Designing a minibinder for a MafI family immunity protein

The target is a MafI family immunity protein from Pseudomonadota, or possibly one domain of it: MTEDQVPEFVDAIIATGCPISAVGHDIYVFAEIDLPDEDIDRVAAEIHAICERYGERDHLRLEIVAYLRSLGRFLDLPKDTVH

The starting binder has 94 residues: PPEPPRILVLLLMFSGPGGRWFLVLPVIENEDGSITVKIGKIYFEDGELIREILDEVPIDDALERIEELFSEIDDPEMIRVIKFLLRRKKKKLQ

Predicted structure:
């Protein structure tokens, strides 16, 4: 995956319905899903398939976080992370 | 009709020597009001999804247990993120 594909990649993840969010500096998570336990496997498989389609290999984390923040998809860590 | 039990899932993606895997943390409010975490992982072998449940612990013990089970999770910011998200899930269930 190249840097210019990051918006397309993130939009595909968002389209699965999973709430992808940036957290802190360089981390993004698929958090705060109210799912039955059996749906977790399907969601993980969908994310994996999208990652394989785009060739995501953890090398564009900062770019993905930046794009998520530009969409307003982020969580602020507690004050002790600002110190 | 009664609503299903509340399960709030944390799903985090990692890269490792064996490829992509997910930390899967269903956070469950039990009948007695206690909150437990099923600590597990998802990975893929020959295109097949494998899910393993490694332990089930009270939520207040979950971070320490995750660190014991997953020594490759050593990034201090990731650990703070997991701690923060577990605290959020605990508050949301209470």
């Amino acid at each position: 995956m190249t840097e210019d594909q990051v918006p397309e990649f993130v939009d595909a993840i968002i389209a699965t319905g999973c709430p992808i969010s940036a957290v802190g500096h360089d981390i993004y998570v698929f958090a705060e899903i109210d799912l039955p336990d059996e749906d977790i496997d399907r969601v993980a498989a969908e994310i994996h398939a999208i990652c394989e389609r785009y060739g995501e290999r953890d090398h564009l984390r900062l770019e993905i976080v930046a794009y998520l923040r530009s969409l307003g998809r982020f969580l602020d860590l507690p004050k002790d992370t600002v110190h | 009709p009664p609503e299903p039990p509340r399960i709030l899932v944390l799903l985090l993606m990692f890269s490792g020597p064996g490829g992509r895997w997910f930390l899967v943390l269903p956070v469950i409010e039990n009948e007695d009001g206690s909150i437990t975490v099923k600590i597990g992982k998802i990975y893929f072998e020959d295109g097949e999804l494998i899910r393993e449940i490694l332990d089930e612990v009270p939520i207040d013990d979950a971070l320490e247990r995750i660190e014991e089970l997953f020594s490759e999770i050593d990034d201090p910011e990731m650990i703070r993120v997991i701690k923060f998200l577990l605290r959020r899930k605990k508050k949301k269930l209470q």

All structures and effects described here are computed predictions, and real binding may differ.

Problem: Would mutating the binder's Ile42 to Lys and Arg51 to Tyr strengthen its grip on the target?

Solution: No, the predicted grip is far weaker. Lys42 trades packing on target Ala44 for a salt bridge to target Asp41. Tyr51 loses arginine's salt bridges to target Asp37 and Asp41 and its hydrogen bond to the Asp37 backbone, which the lysine probably cannot make up for.

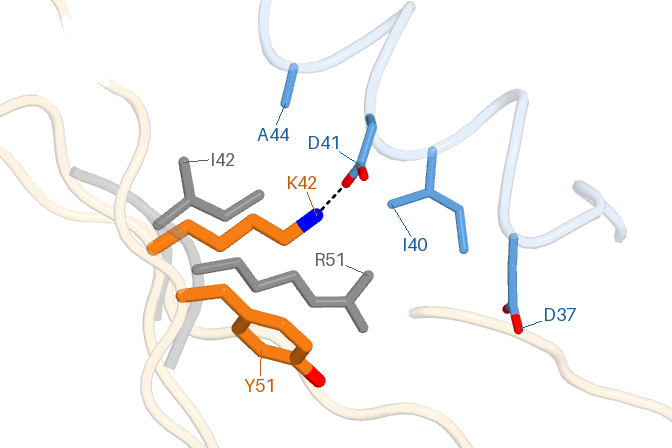
Arg51 to Tyr and Ile42 to Lys, with old side chains gray, new ones orange, and target Asp37, Ile40, Asp41 and Ala44 blue. The close-ups each come from a single predicted structure, whose polar contacts are dashed; the discussion ignores those that don't recur across predictions.

Problem: Is the starting binder with Met78 to Glu a weaker or stronger partner?

Solution: Weaker, the prediction suggests. Met78, in the binder's second helix, rests against target Ile27. Glutamate hardly reaches that hydrophobic side chain, a loss that may matter in this version of the binder.

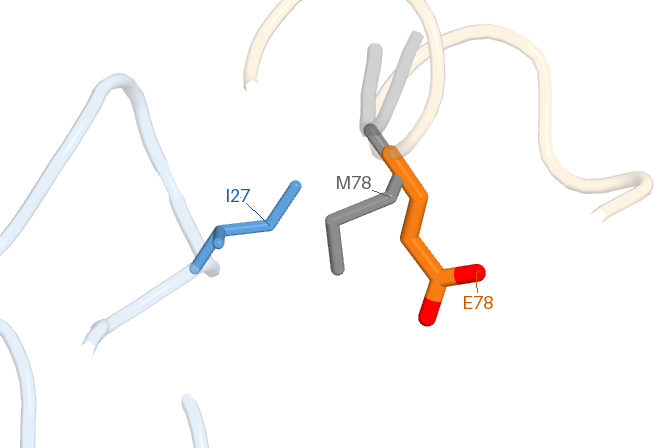
Met78 to Glu beside target Ile27.

Problem: Are Leu10 to Ala and Ser15 to Asn, in the binder's first strand, tolerated without loss of affinity?

Solution: Yes, and predicted affinity even improves. Asn15 packs against and hydrogen-bonds to target Asp58, which serine only grazes, while Ala10 gives up most of the contact with target Ala31. Either mutation could be responsible, and both enter the best design so far.

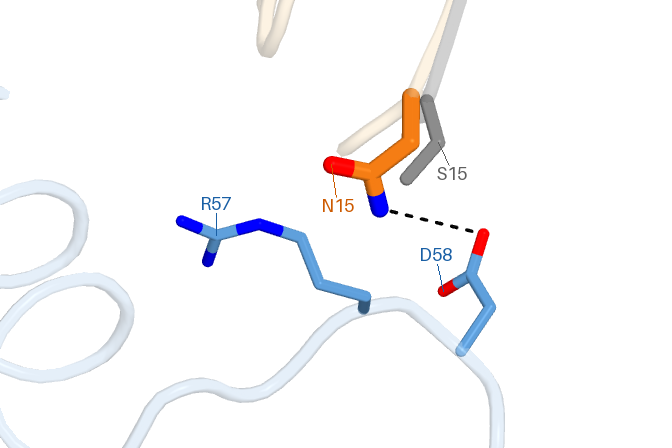
Ser15 to Asn beside target Arg57 and Asp58.

Problem: Is binding impaired by adding Arg20 to Tyr and Arg80 to Val?

Solution: Yes, predicted binding is severely impaired. On the binder's second strand, Tyr20 still lies against target His48 and Cys51 and gains a hydrogen bond to Arg57, but arginine's salt bridge to target Glu52 and hydrogen bonds to His48 and the Glu56 backbone disappear. Val80 loses only glancing contacts, though its share of the harm is unknown.

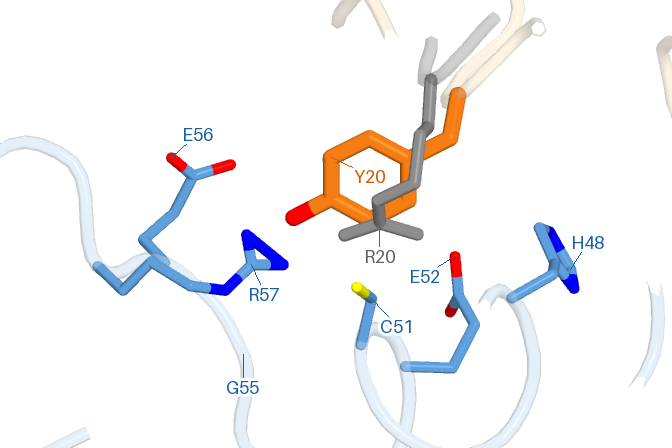
Arg20 to Tyr among target His48, Cys51, Glu52, Glu56 and Arg57.

Problem: What is the binding outcome of Arg20 to Leu with Glu77 to Phe?

Solution: Greatly impaired binding is predicted. Leu20 keeps arginine's packing without its polar bonds. Phe77, in the second helix, exchanges a hydrogen bond to the target's His25 backbone for added packing on Val23 and Leu77. The binder's first strand also loses backbone hydrogen bonds to target Phe30 and Glu32, suggesting a wider disturbance.

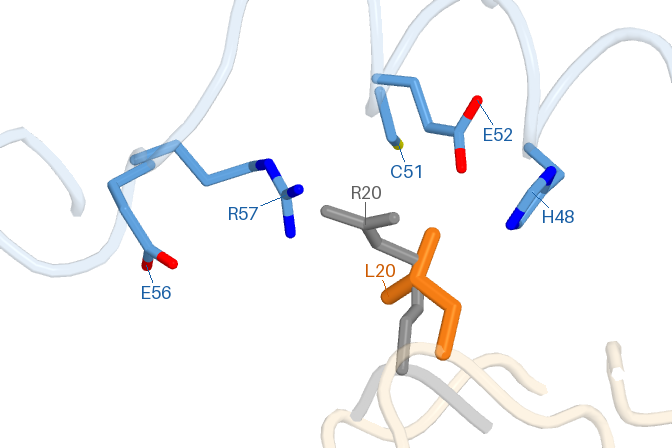
Arg20 to Leu near target His48, Cys51 and Glu52.

Problem: Weaker or stronger: the binder with Val9 to Thr and Met13 to Pro?

Solution: Stronger, as modelled. In the first strand, Thr9 is close to valine in shape and keeps the packing on target Ile40 and the backbone bond to Ile33, though not the one to Glu32. Pro13 stays against target Tyr28 and meets Phe30 instead of Cys51, and its ring may steady the binder's backbone. Both mutations are carried forward, their separate effects unknown.

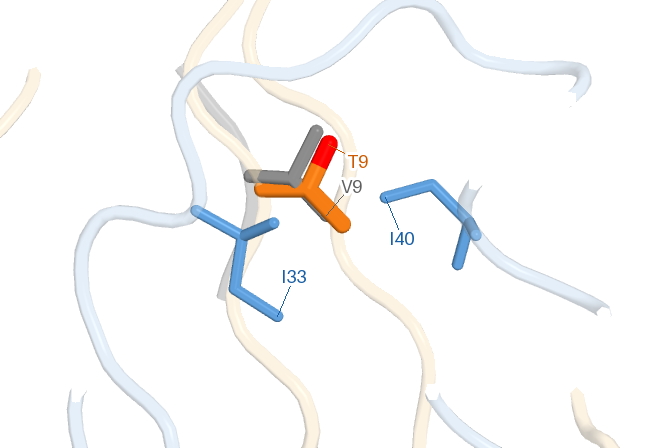
Val9 to Thr beside target Ile33 and Ile40.

Problem: Would Thr9 to Leu with Leu85 to Ile strengthen the binder's grip?

Solution: No, the computed grip weakens sharply. Leu9 packs against target Ile33 and Ile40 and bonds to the backbone of Glu32 and Ile33, while Ile85 retains the helix's contact with target Val29. Binder Lys38 and Arg51 each lose a bond to target Asp37, but contacts at the mutated sites do not explain the drop.

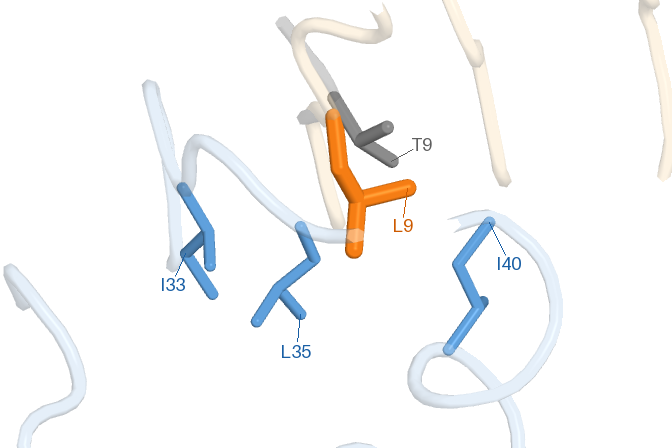
Thr9 to Leu among target Ile33, Leu35 and Ile40.

Problem: Is the candidate with Ala10 to Ile and Ser71 to Glu a weaker or stronger partner?

Solution: Weaker, it appears from the prediction. In the best design so far, Ala10 sits against target Ala31. Isoleucine holds no lasting contact, perhaps because its branched side chain fits poorly. Binder position 71 is in a loop with no stable target contact either way, but could still contribute.

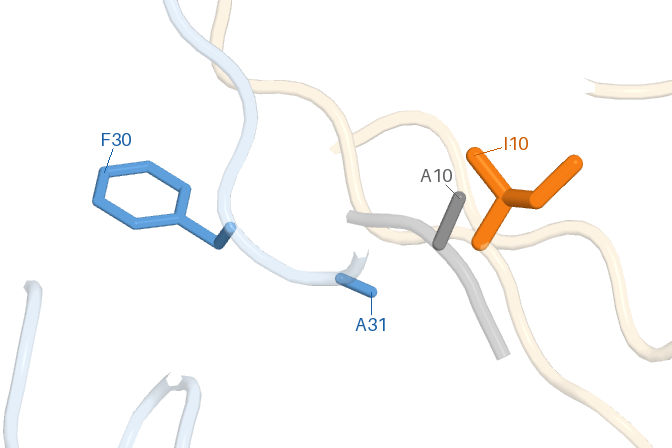
Ala10 to Ile near target Phe30 and Ala31.

Problem: Are Thr9 to Met and Asn15 to Glu tolerated without loss of affinity?

Solution: No, much of the predicted affinity is lost. Met9 gives up the backbone bond to target Ile33 and the packing on Ile40. Binder Leu8 takes over both, suggesting that the strand slips. Glu15 draws back from target Asp58, plausibly because both are negatively charged.

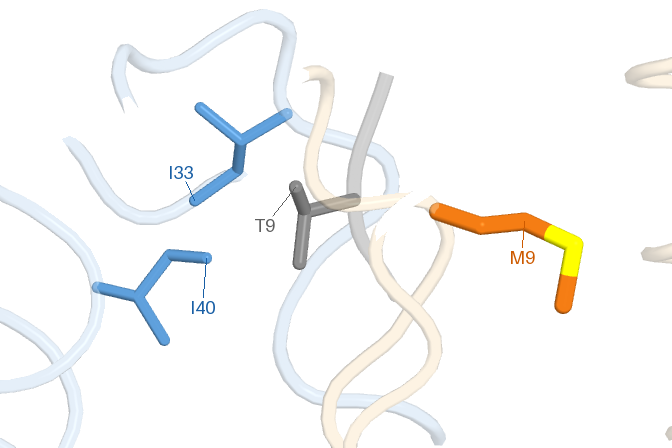
Thr9 to Met near target Ile33 and Ile40.

Problem: Is binding impaired by Arg20 to Ile with Pro26 to Ile?

Solution: Yes, modelled binding suffers greatly. Ile20 rests on target His48 and Cys51 but cannot form arginine's bonds to Glu52 and Glu56. Ile26, also in the second strand, loses only a faint touch on target Asp37, although removing proline could alter the strand's shape. This candidate cannot separate the two effects.

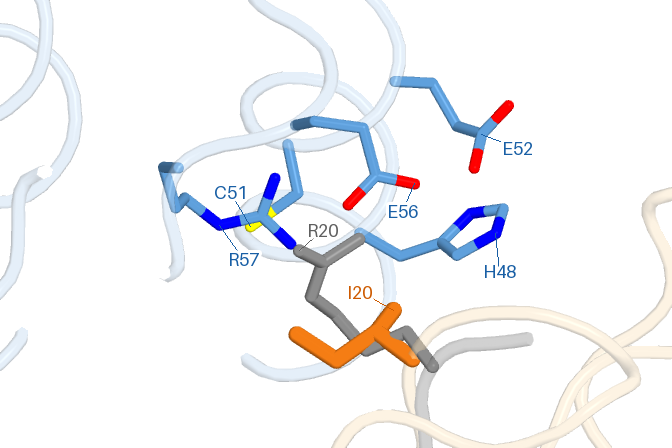
Arg20 to Ile near target His48, Cys51, Glu52 and Glu56.

Problem: How does binding fare with Arg20 to Pro and Arg51 to Lys?

Solution: It is predicted to be far poorer. Pro20 makes no lasting target contact and may distort its strand. Lys51 keeps the salt bridge to target Asp41 but loses both bonds to Asp37, suggesting that arginine's broader charged group spans the two aspartates better.

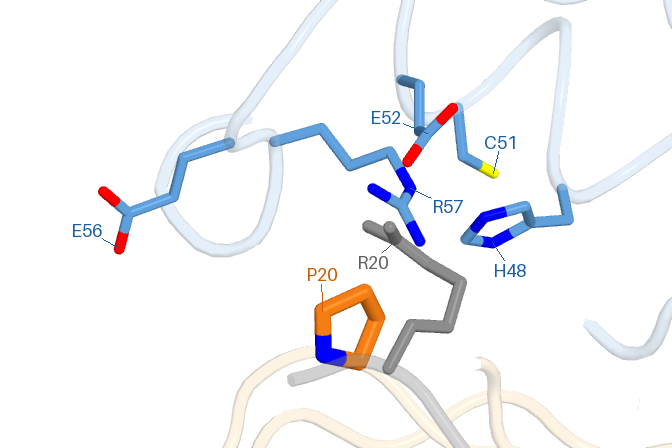
Arg20 to Pro near target His48, Cys51 and Glu52.

Problem: Weaker or stronger: the binder with Lys89 to Leu?

Solution: Stronger, by prediction. Lys89, in the second helix, only brushes target Ala31 and Glu32, whereas leucine settles against Glu32. Even an acidic residue offers nonpolar carbons for packing, which may be why leucine suits this spot. Leu89 joins the best design so far.

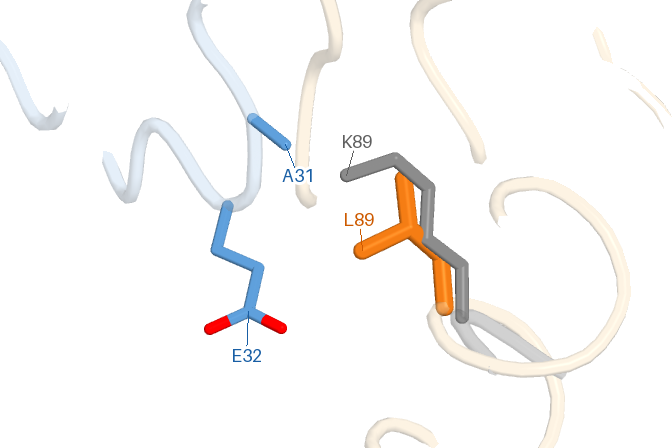
Lys89 to Leu beside target Ala31 and Glu32.

Problem: Would Arg20 to Ile alone strengthen the binder's grip?

Solution: No, predicted binding stays roughly where it was. Isoleucine leans on target His48 and forfeits arginine's polar bonds, while binder Asn15 gains hydrogen bonds to target Arg57 and Asp58 that may compensate. The earlier drop with Ile20 may therefore owe something to Pro26 to Ile, although the binder has since changed. Arg20 stays.

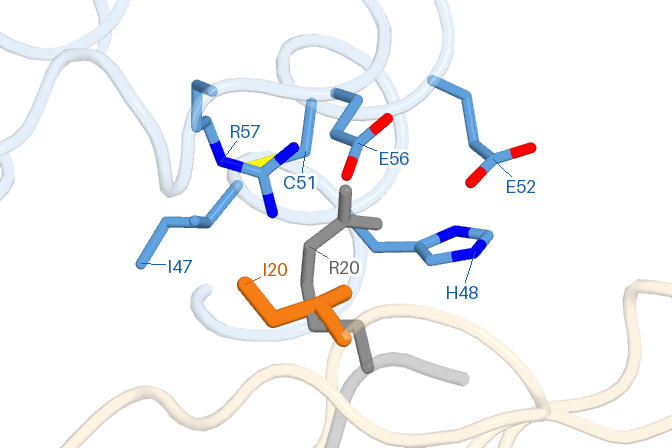
Arg20 to Ile near target Ile47, His48, Glu52 and Arg57.

Problem: Does Met78 to Glu make the best design so far a weaker or stronger partner?

Solution: Apparently neither, as modelled. Glutamate again loses most of the contact with target Ile27, this time without a clear cost. The mutations adopted since may make that contact less important.

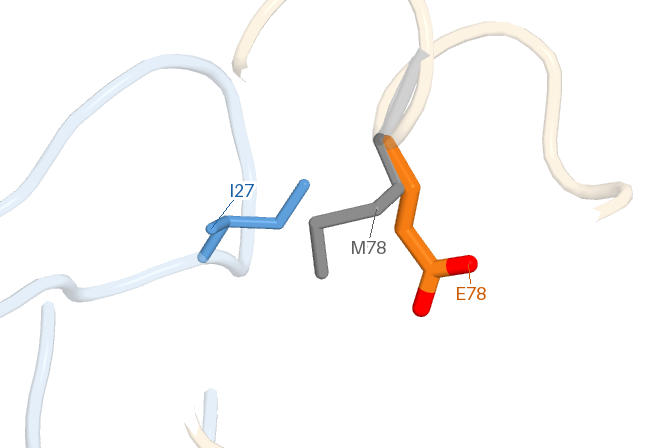
Met78 to Glu near target Ile27.

Problem: Are Ile53 to Thr and Met78 to Glu tolerated together?

Solution: Yes, with expected affinity about unchanged. Binder position 53, in the fourth strand, has no stable target contact with either side chain, and Glu78 merely skims target Ile27 and Arg61. Neither mutation is kept.

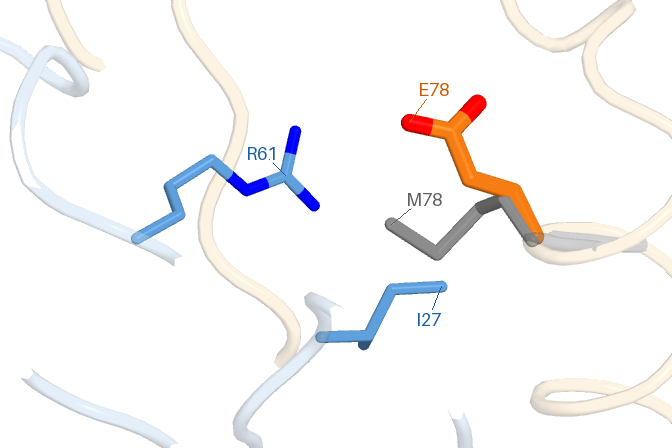
Met78 to Glu near target Ile27 and Arg61.

Problem: Is binding impaired by Glu72 to Gly?

Solution: No, predicted binding is preserved. Neither glutamate nor glycine engages the target from this binder loop, which probably explains the indifference. Glu72 remains.

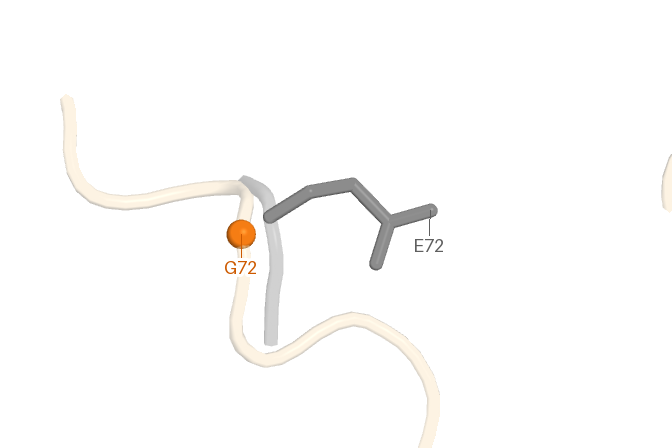
Glu72 to Gly, with no target residue close enough to draw.

Problem: What is the binding outcome of Asn15 to Trp with Phe84 to Lys?

Solution: Essentially unchanged binding is predicted. Trp15 adds packing on target Arg57 and a backbone hydrogen bond with Asp58. Lys84 leaves target Val23 and Leu75, keeps Leu77 and Pro78, and reaches Lys79. Binder Arg20 switches its salt bridge from target Glu52 to Asp58. Gains and losses may cancel, and the candidate is set aside.

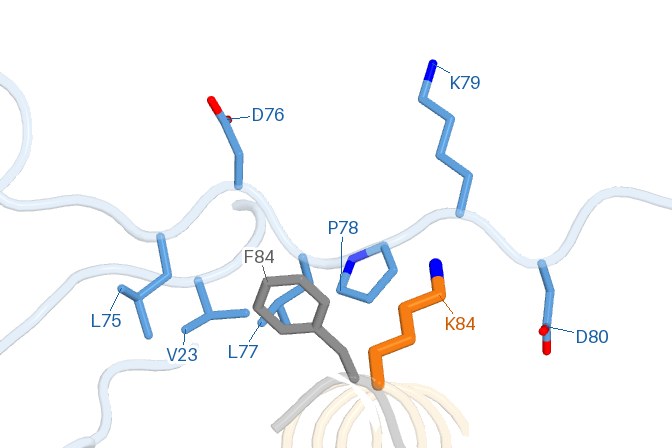
Phe84 to Lys among target Val23, Leu75, Leu77, Pro78 and Lys79.

Problem: Weaker or stronger: the binder with Met78 to Lys?

Solution: Neither, according to the prediction. Lysine lies against target Ile27 as methionine does, presumably using the hydrocarbon stretch of its side chain. Met78 is retained.

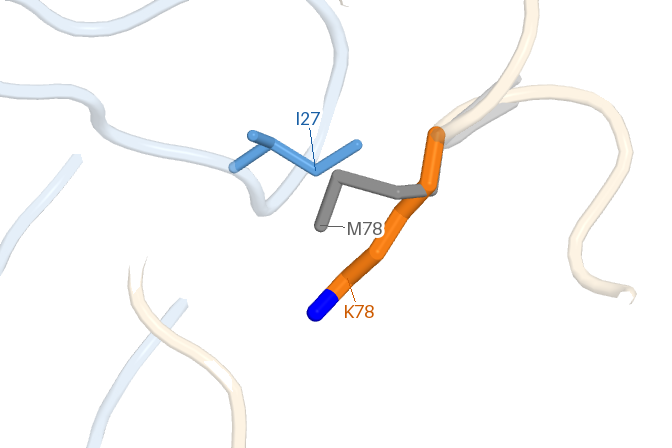
Met78 to Lys beside target Ile27.

Problem: Would Arg20 to Glu with Val81 to Ile strengthen the binder's grip?

Solution: No, the modelled grip is much weaker. Glu20 keeps contact with target His48 and Cys51 and pairs with Arg57, but loses the bonds to Glu52 and Glu56. Ile81 meets target Val23, Ile27 and Leu77 just as valine does. Repulsion from the target's nearby acids or crowding around the larger isoleucine could be responsible.

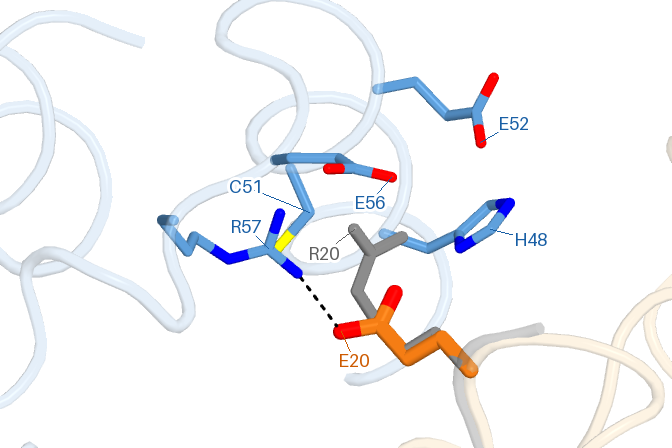
Arg20 to Glu among target His48, Cys51, Glu52, Glu56 and Arg57.

The best design overall carries Val9 to Thr, Leu10 to Ala, Met13 to Pro, Ser15 to Asn and Lys89 to Leu, and is predicted to bind far better than the start: PPEPPRILTALLPFNGPGGRWFLVLPVIENEDGSITVKIGKIYFEDGELIREILDEVPIDDALERIEELFSEIDDPEMIRVIKFLLRRLKKKLQ

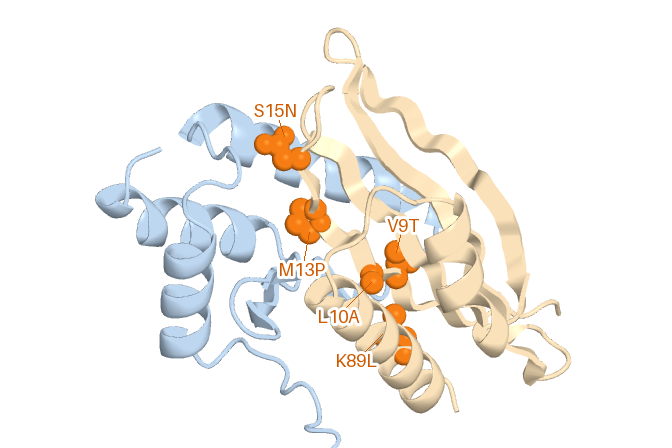
The final complex, with the target pale blue, the binder pale orange and side chains that differ from the start as orange spheres.

The predictions favor a binder whose first strand pairs with the target backbone at Phe30, Glu32 and Ile33, through binder Thr9 and Leu11. Compact residues suit this strand: Thr9 with Pro13, and Ala10 with Asn15, each supported only as a pair. Candidates with Leu or Met at position 9, or Ile at 10, fare worse, though each carries a second mutation.

Along the binder's second helix, they favor nonpolar packing, with Val81 and Phe84 against target Val23 and Leu77, Leu85 against target Val29, and Leu89 against target Glu32. Leu89 is the only gain traced to a single mutation. Binder position 78 accepts either charge in the improved design, although glutamate hurts the starting one.

Facing the target's helix, the favored design keeps hydrophobic Phe22, Ile42, Phe44 and Leu49, with Arg51 bridging target Asp37 and Asp41 and Arg20 reaching target Glu52. Isoleucine alone is tolerated at binder position 20, but every double mutation that removes either arginine is predicted to bind far worse, so such combinations are best avoided.